The target is a heme NO-binding domain-containing protein from Bacteroidia. Its binding site is a largely helical surface with an adjoining loop, where acidic side chains lie beside small hydrophobic patches.

Target sequence: MKGIFFTEFLEMIEKEYGIILTEKIISDLGVGNNGVYEATADYPYDQFVELCSLLSSEVKSSVPDVAKNFGEYLFSRLVILFRPSFAGNSSIFDFLGQIDDFIHEKIKERFTTIEIPRFRAIQINESTFQVSYQTENLLIHLAIGLFMGCQRFFNEEITLNTEFISEKSKLVCFTLSKSQVLV

The starting design, a 94-residue helical minibinder: GPSLEELNRIIDNIIAKLAEDESPEAREILEEVREEAKAVVAENMAKSEITLNELKRLLRALIYKGMKDPKLKEAIDRLLEKADELVEEVIRAQ

A model of the two together, with the target as the first chain:
């Protein structure tokens, strides 16, 4: 995982819980870097899992819920960092229809990372959007949090359904359905 | 990024300000933090530049490590907040 995920996670802890808990978690993680991560460098996925587990224990929240909360926080950060990319979009489906351009033109340019998970984003009809990609189990909950943050930003009620297409290949499909009352 | 000499001056100034109203025990630990911070900075500057945000995280970690003594628990909160503010003032001055 890229170092930016660790930096943003530590910033989230500091903002929500304060400096003392953040330093305790960095110390308990015990990797010897004093919480300093280079944004574009690669770090072990299992180190990120441990970071989530340490926070989970401290705040009496499940690891899935910690990951969801972080996903929601990350979405708010993406809006701040890439504000012009959100100015032309009026809905979640407008944004998701342009997600490939957002990733390739904005995220890759800023972070110079080459490896993006293979994903597919397809609008099925006026009220249904599907996103599928390969991911680790913890990152499924992070992705749910990103969709929750997206829903909050666009002020739209969306029903999210998550299905495993293949557990062996770790392929997951997220189905987003508009919750609007259509008569 | 700051030179090694600039980072050493920033560390010295921050530690001096942190120590002003502290107990002899806290001052002794802060002197250990000063020495360790300079050693870490010198070692890392041989490999790459160190940013002021990285210095901030380093000082937090070293203060927390040095101040884990239960008798100094209230000093930890005050010192970490004050150290953070002092580094932020240096960043704003850039």
């Amino acid at each position: 995982m890229k170092g930016i995920f660790f930096t943003e996670f530590l910033e989230m802890i500091e903002k929500e819980y304060g400096i003392i808990l953040t330093e305790k978690i960095i110390s308990d993680l015990g990797v010897g870097n004093n919480g300093v991560y280079e944004a574009t460098a690669d770090y072990p996925y299992d180190q990120f899992v441990e970071l989530c587990s340490l926070l989970s224990s401290e705040v009496k929240s499940s690891v899935p819920d910690v990951a969801k909360n972080f996903g929601e926080y990350l979405f708010s950060r993406l809006v701040i960092l890439f504000r012009p990319s959100f100015a032309g979009n009026s809905s979640i489906f407008d944004f998701l229809g342009q997600i490939d351009d957002f990733i390739h033109e904005k995220i890759k340019e800023r972070f110079t990372t080459i490896e993006i998970p293979r994903f597919r984003a397809i609008q099925i009809n006026e009220s249904t959007f599907q996103v599928s990609y390969q991911t680790e189990n913890l990152l499924i909950h992070l992705a749910i949090g990103l969709f929750m943050g997206c829903q909050r930003f666009f002020n739209e009620e969306i029903t999210l359904n998550t299905e495993f297409i293949s557990e062996k290949s770790k392929l997951v499909c997220f189905t987003l359905s508009k919750s609007q009352v259509l008569v | 990024g700051p030179s090694l000499e600039e980072l050493n001056r920033i560390i010295d100034n921050i530690i001096a300000k942190l120590a002003e109203d502290e107990s002899p025990e806290a001052r002794e630990i802060l002197e250990e933090v000063r020495e360790e911070a300079k050693a870490v900075v010198a070692e890392n500057m041989a490999k790459s530049e160190i940013t002021l945000n990285e210095l901030k995280r380093l000082l937090r970690a070293l203060i927390y490590k040095g101040m884990k003594d239960p008798k100094l628990k209230e000093a930890i909160d005050r010192l970490l907040e004050k150290a953070d503010e002092l580094v932020e003032e240096v960043i704003r001055a850039q």

The helical part of the target's site includes E11, E14, I19, I20 and E23, and the loop includes N34 and V36. Each mutant carries one mutation in the binder and is compared with the reference, the best design so far. All structures and outcomes here reflect a computed view of the interface, not laboratory measurement.

Problem: In the starting design, R57 on the binder's third helix forms a salt bridge with target E11 and rests against V36. What comes of changing R to M at position 57?

Solution: The mutant ranks lower and cannot be placed on the target with confidence. Methionine is long but uncharged, so the loss of the pairing with E11 is a likely cause.

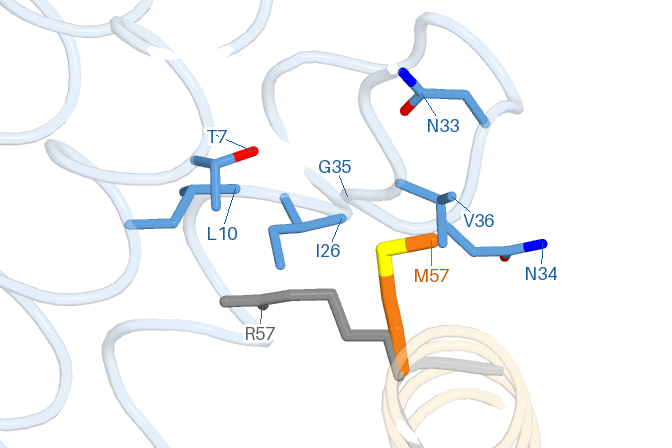
R to M at position 57, overlaid on the reference pose, with the old side chain in gray, the new in orange and target residues, including L10, N34 and V36, in blue. These views use one predicted model apiece and draw its polar contacts as dashes; only those that persist from model to model count as bonds in the text.

Problem: Binder Y64, also on the third helix, lies against target E23, K24 and S27. How does Y to N at position 64 fare?

Solution: Predicted affinity falls, and no reliable binding arrangement emerges. Asparagine is probably too small to cover the stretch of helix that the aromatic ring spans.

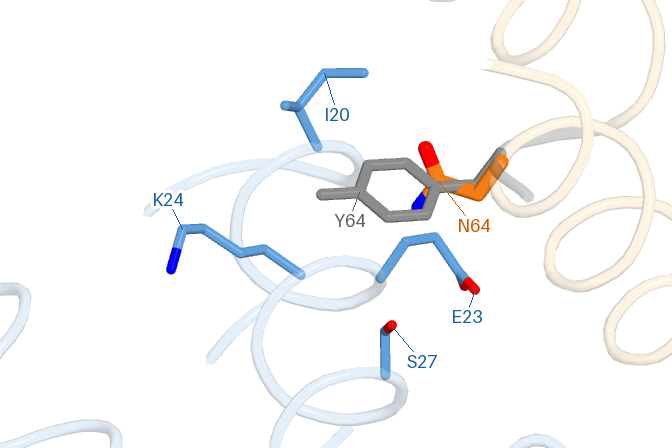
Y to N at position 64, overlaid on the reference pose beside target I20, E23, K24 and S27.

Problem: On the same helix, binder R60 makes a salt bridge with target E14 and touches I19 and E23. What is the effect of R to M at position 60?

Solution: The mutation is computed to be unfavorable, leaving the binder's placement uncertain. Methionine might suit I19, but a position between two glutamates seems to call for a positive charge.

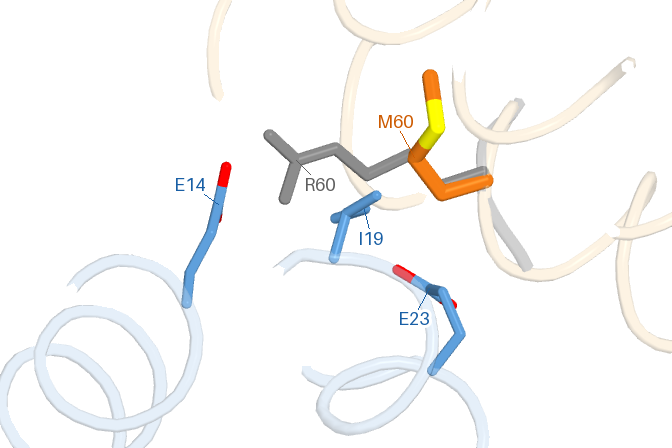
R to M at position 60, with target E14, I19 and E23.

Problem: E49 sits in a binder loop and has no lasting contact with the target. Does E to P at position 49 matter?

Solution: This mutant is expected to be a weaker binder, with no dependable pose. Contacts do not explain the result, though proline may restrict the loop in a way that disturbs the neighboring helices.

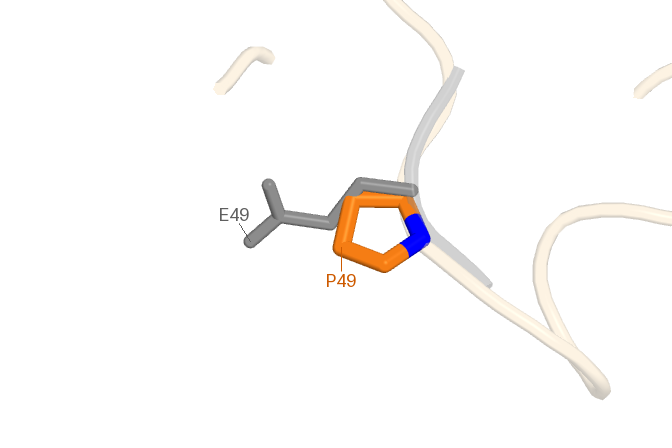
E to P at position 49, overlaid on the reference pose, with no target residue near enough to show.

Problem: E54, on the binder's third helix, leans on V36 in the target's loop. What happens with E to Q at position 54?

Solution: Predicted affinity rises sharply, and the mutant becomes the reference. Q54 still touches V36. Binder R57 leaves V36 and adds a salt bridge with target E14, while binder L58 meets target N34. Glutamine keeps glutamate's shape without its charge, which plausibly suits a hydrophobic neighbor on an acidic surface.

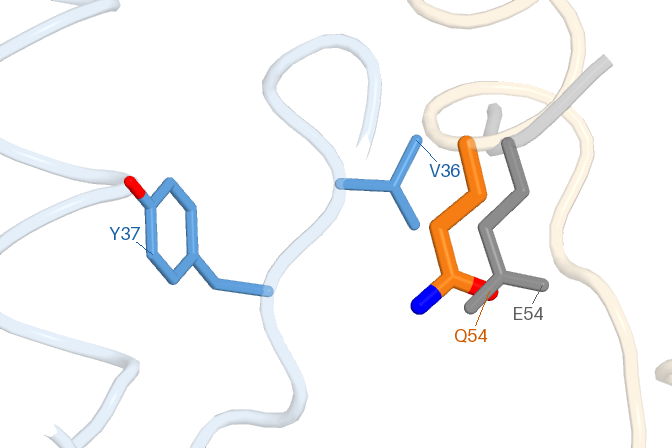
E to Q at position 54, with target V36 and Y37.

Problem: Binder R57 now pairs with both E11 and E14 of the target. How does R to K at position 57 compare?

Solution: It ranks far lower. Lysine keeps only the bridge to E11, the binder shifts, and the backbone hydrogen bond between binder A61 and target E23 disappears. Charge alone appears insufficient: arginine's broad, branched tip can engage two carboxylates more readily than lysine's single amine.

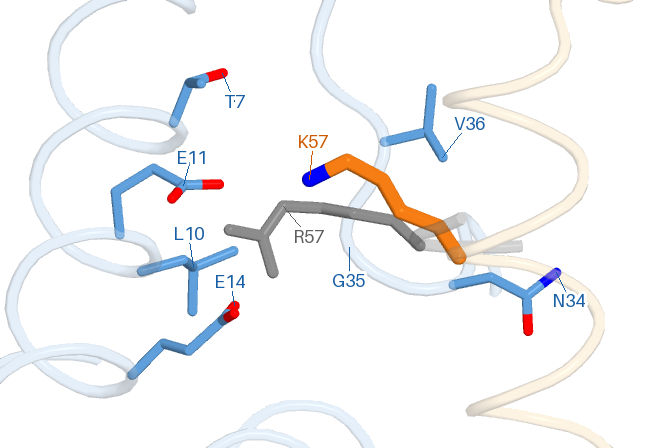
R to K at position 57, with target residues including L10, E11 and E14.

Problem: L62, on the binder's third helix, only grazes target N34. What does L to M at position 62 do?

Solution: The mutation is predicted to diminish binding. M62 has no consistent target contact, although binder L58 picks up target V36. These contacts explain little; leucine's branched shape may fit better within the binder itself.

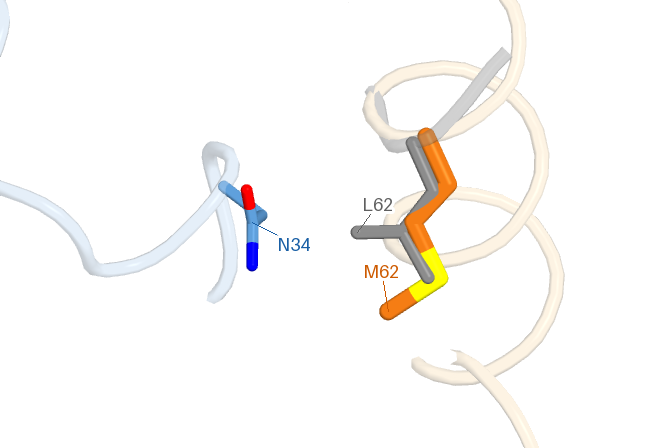
L to M at position 62, near target N34.

Problem: The reference retains L62 and its glancing contact with target N34. What about L to N at position 62?

Solution: Predicted affinity falls steeply. N62 makes no stable target contact, binder R57 trades its bridge with target E14 for contact with V36, and binder L58 loses target N34. Asparagine is polar and a poor helix former, so it may unsettle the helix that presents these residues.

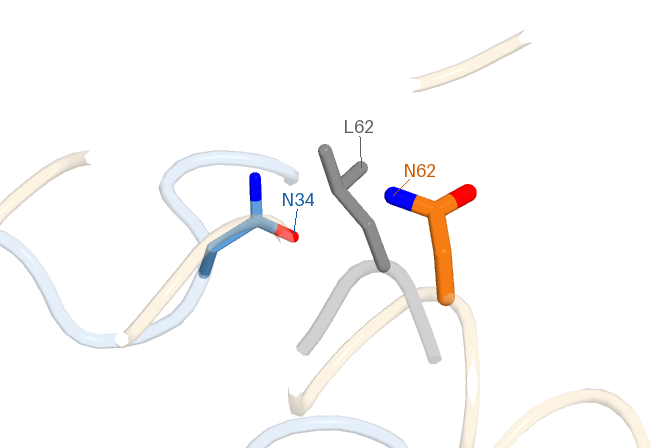
L to N at position 62, near target N34.

Problem: Binder L58, on the third helix, rests against target N34. How does L to Y at position 58 rank?

Solution: It ranks far lower, and the prediction settles on no trustworthy pose. The larger, rigid ring may be hard to accommodate beside the target's loop.

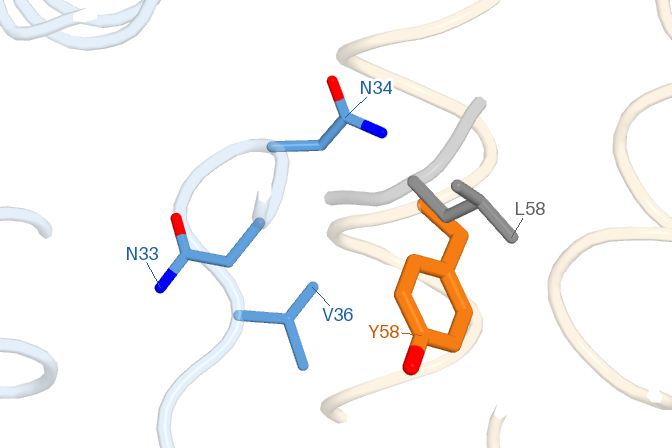
L to Y at position 58, with target N33, N34 and V36.

Problem: N44, on the binder's second helix, has no persistent contact with the target. What follows from N to K at position 44?

Solution: The mutation is predicted to boost binding and joins Q54 in the reference. K44 forms a salt bridge with target E38, while binder R57 gains contact with target L10 and binder L80 with target I19. Lysine's length and charge probably let it reach an acidic partner that asparagine cannot.

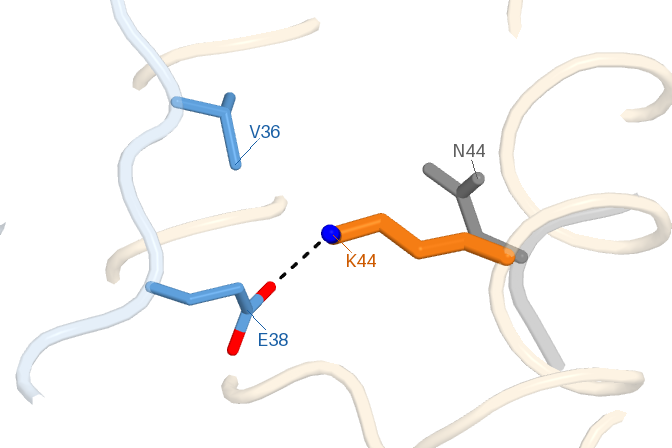
N to K at position 44, with target V36 and E38.

Problem: With K44 in place, binder L58 still touches target N34. What does L to Y at position 58 do in this setting?

Solution: The mutant ranks lower than the reference. This time tyrosine is placed against target N34 and V36, but the bridge from binder K44 to target E38 is lost. Its bulk may alter how the binder meets the loop, at a cost that the added contact does not repay.

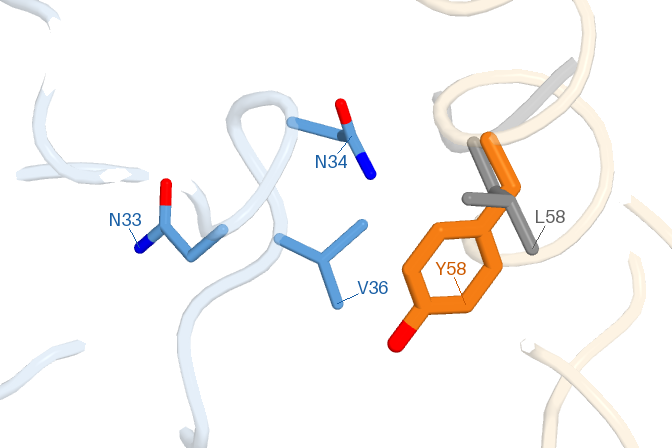
L to Y at position 58, beside target N33, N34 and V36.

Problem: Binder R57 touches target L10 and G35 while bridging to E11 and E14. What is the result of R to V at position 57?

Solution: A much weaker binder is expected, and its position on the target is unresolved. Short, uncharged valine can form neither bridge. Together with methionine and lysine, it suggests that this position needs arginine's combination of reach, charge and shape.

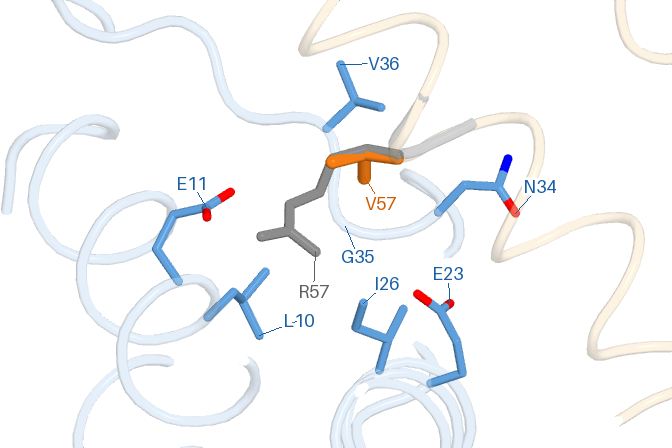
R to V at position 57, overlaid on the reference pose among target residues including L10, E11 and G35.

Problem: D84, on the binder's fourth helix, touches target I19 and sits near the like-charged E14. How does D to E at position 84 turn out?

Solution: Predicted affinity is about the same, and the reference keeps D84. Glutamate also touches I19 and lies near E14, so the extra length presumably leaves any repulsion unrelieved.

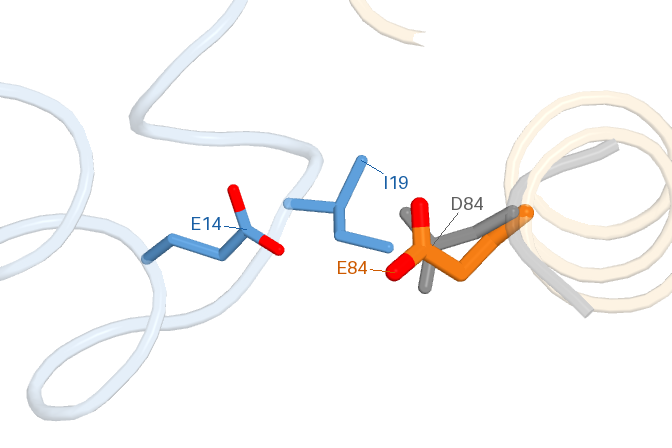
D to E at position 84, with target E14 and I19.

Problem: Binder D77, on the same helix, lies against target I20. What comes of D to M at position 77?

Solution: The mutant ranks roughly level with the reference and is not carried forward. M77 still touches I20, while binder L80 loses target I19. Any benefit from a more hydrophobic partner for I20 may be offset by that loss.

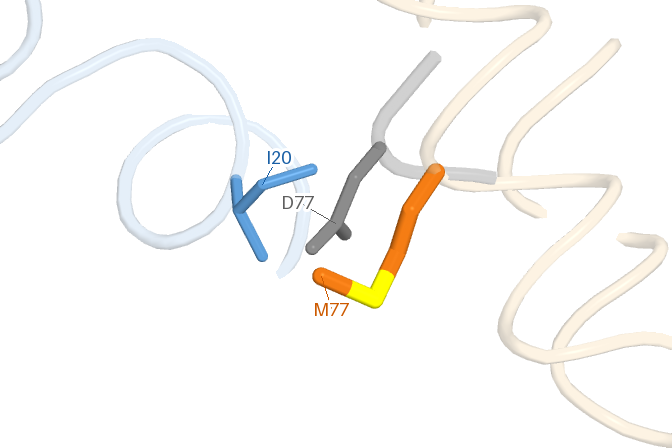
D to M at position 77, with target I20.

Problem: Binder L62 continues to make only slight contact with target N34. What is the effect of L to K at position 62?

Solution: The mutation is computed to be strongly unfavorable. K62 also just brushes N34, but binder R60 loses a salt bridge with target E23. Since both polar replacements fare worse than methionine, leucine probably provides hydrophobic support for the binding helix.

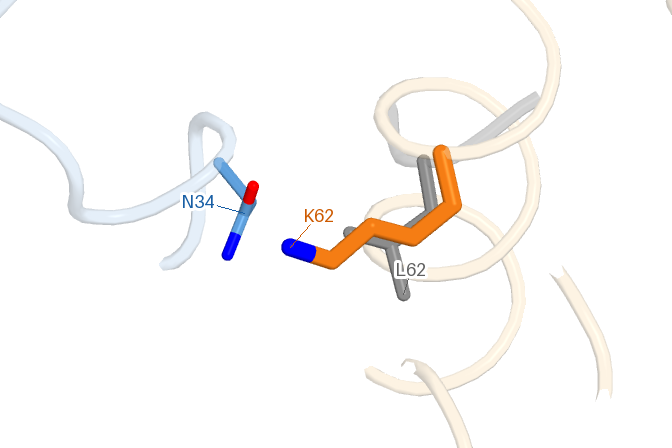
L to K at position 62, near target N34.

Problem: Binder Y64 still covers target E23, K24 and S27. How does Y to R at position 64 compare?

Solution: Predicted affinity falls a long way, with no convincing pose. Arginine could in principle pair with E23, but it would also lie near the positive K24. Like asparagine, it lacks the aromatic ring that this patch appears to prefer.

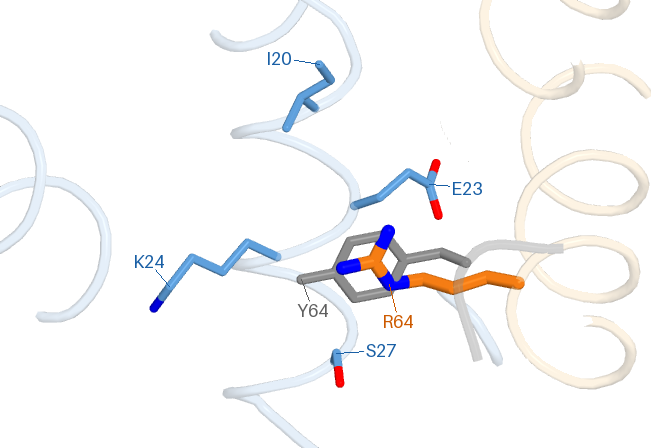
Y to R at position 64, overlaid on the reference pose beside target I20, E23, K24 and S27.

Problem: I76, on the binder's fourth helix, makes marginal contact with target I20. What happens with I to R at position 76?

Solution: The mutant ranks higher and becomes the reference. R76 likewise only skims I20, and binder E81 replaces L80 against target I19. With no new salt bridge, the contacts offer no clear reason. A small adjustment of the helix or a longer-range attraction to the acidic site may contribute.

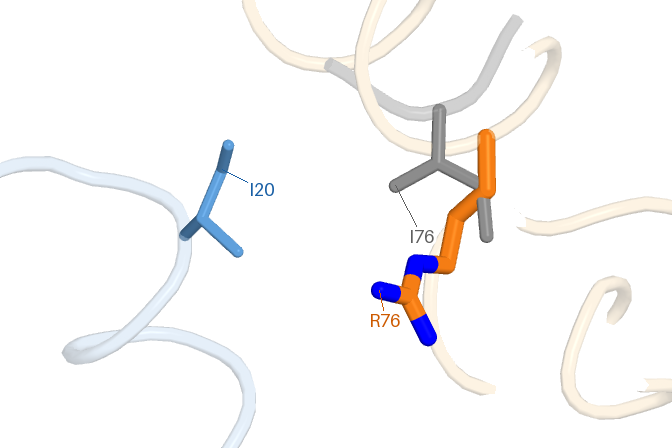
I to R at position 76, near target I20.

The best design overall combines E to Q at position 54, N to K at position 44 and I to R at position 76. It ranks far higher than the start, and its interface is predicted with confidence.

Final sequence: GPSLEELNRIIDNIIAKLAEDESPEAREILEEVREEAKAVVAEKMAKSEITLNQLKRLLRALIYKGMKDPKLKEARDRLLEKADELVEEVIRAQ

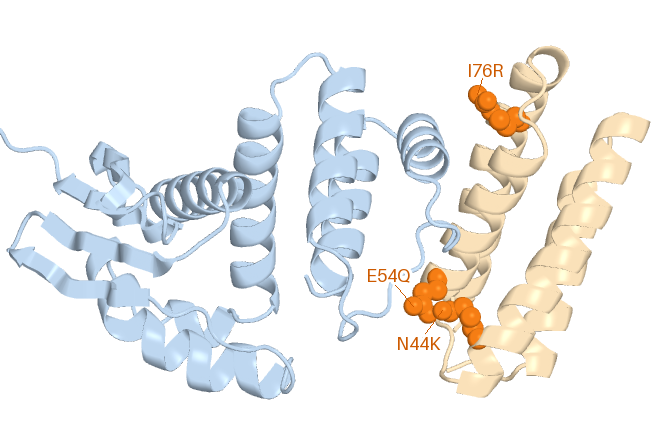
The final complex, with the target in pale blue, the binder in pale orange and the side chains that differ from the start as orange spheres.

Against this target, the predictions favor a binder that meets the glutamates with well-placed positive charges. The third helix carries most of the interface: binder R57 bridges to target E11 and E14, binder R60 bridges to target E14 and E23, and the ring of binder Y64 covers target E23, K24 and S27. Small A61 on the binder adds a backbone hydrogen bond with target E23. Facing the target's loop, the preferred side chains are a neutral glutamine at position 54 against V36, leucine at 58 against N34 and lysine at 44 paired with E38.

The binder's fourth helix, lying over target I19 and I20, appears more tolerant: arginine is favored over isoleucine at 76, while methionine at 77 or glutamate at 84 makes little difference. The predictions argue against replacing the arginines at 57 and 60 or the tyrosine at 64, and against a negative charge at 54 or a bulky ring at 58. They also favor keeping leucine at 62 and avoiding proline at 49, even though these positions have little or no direct contact with the target.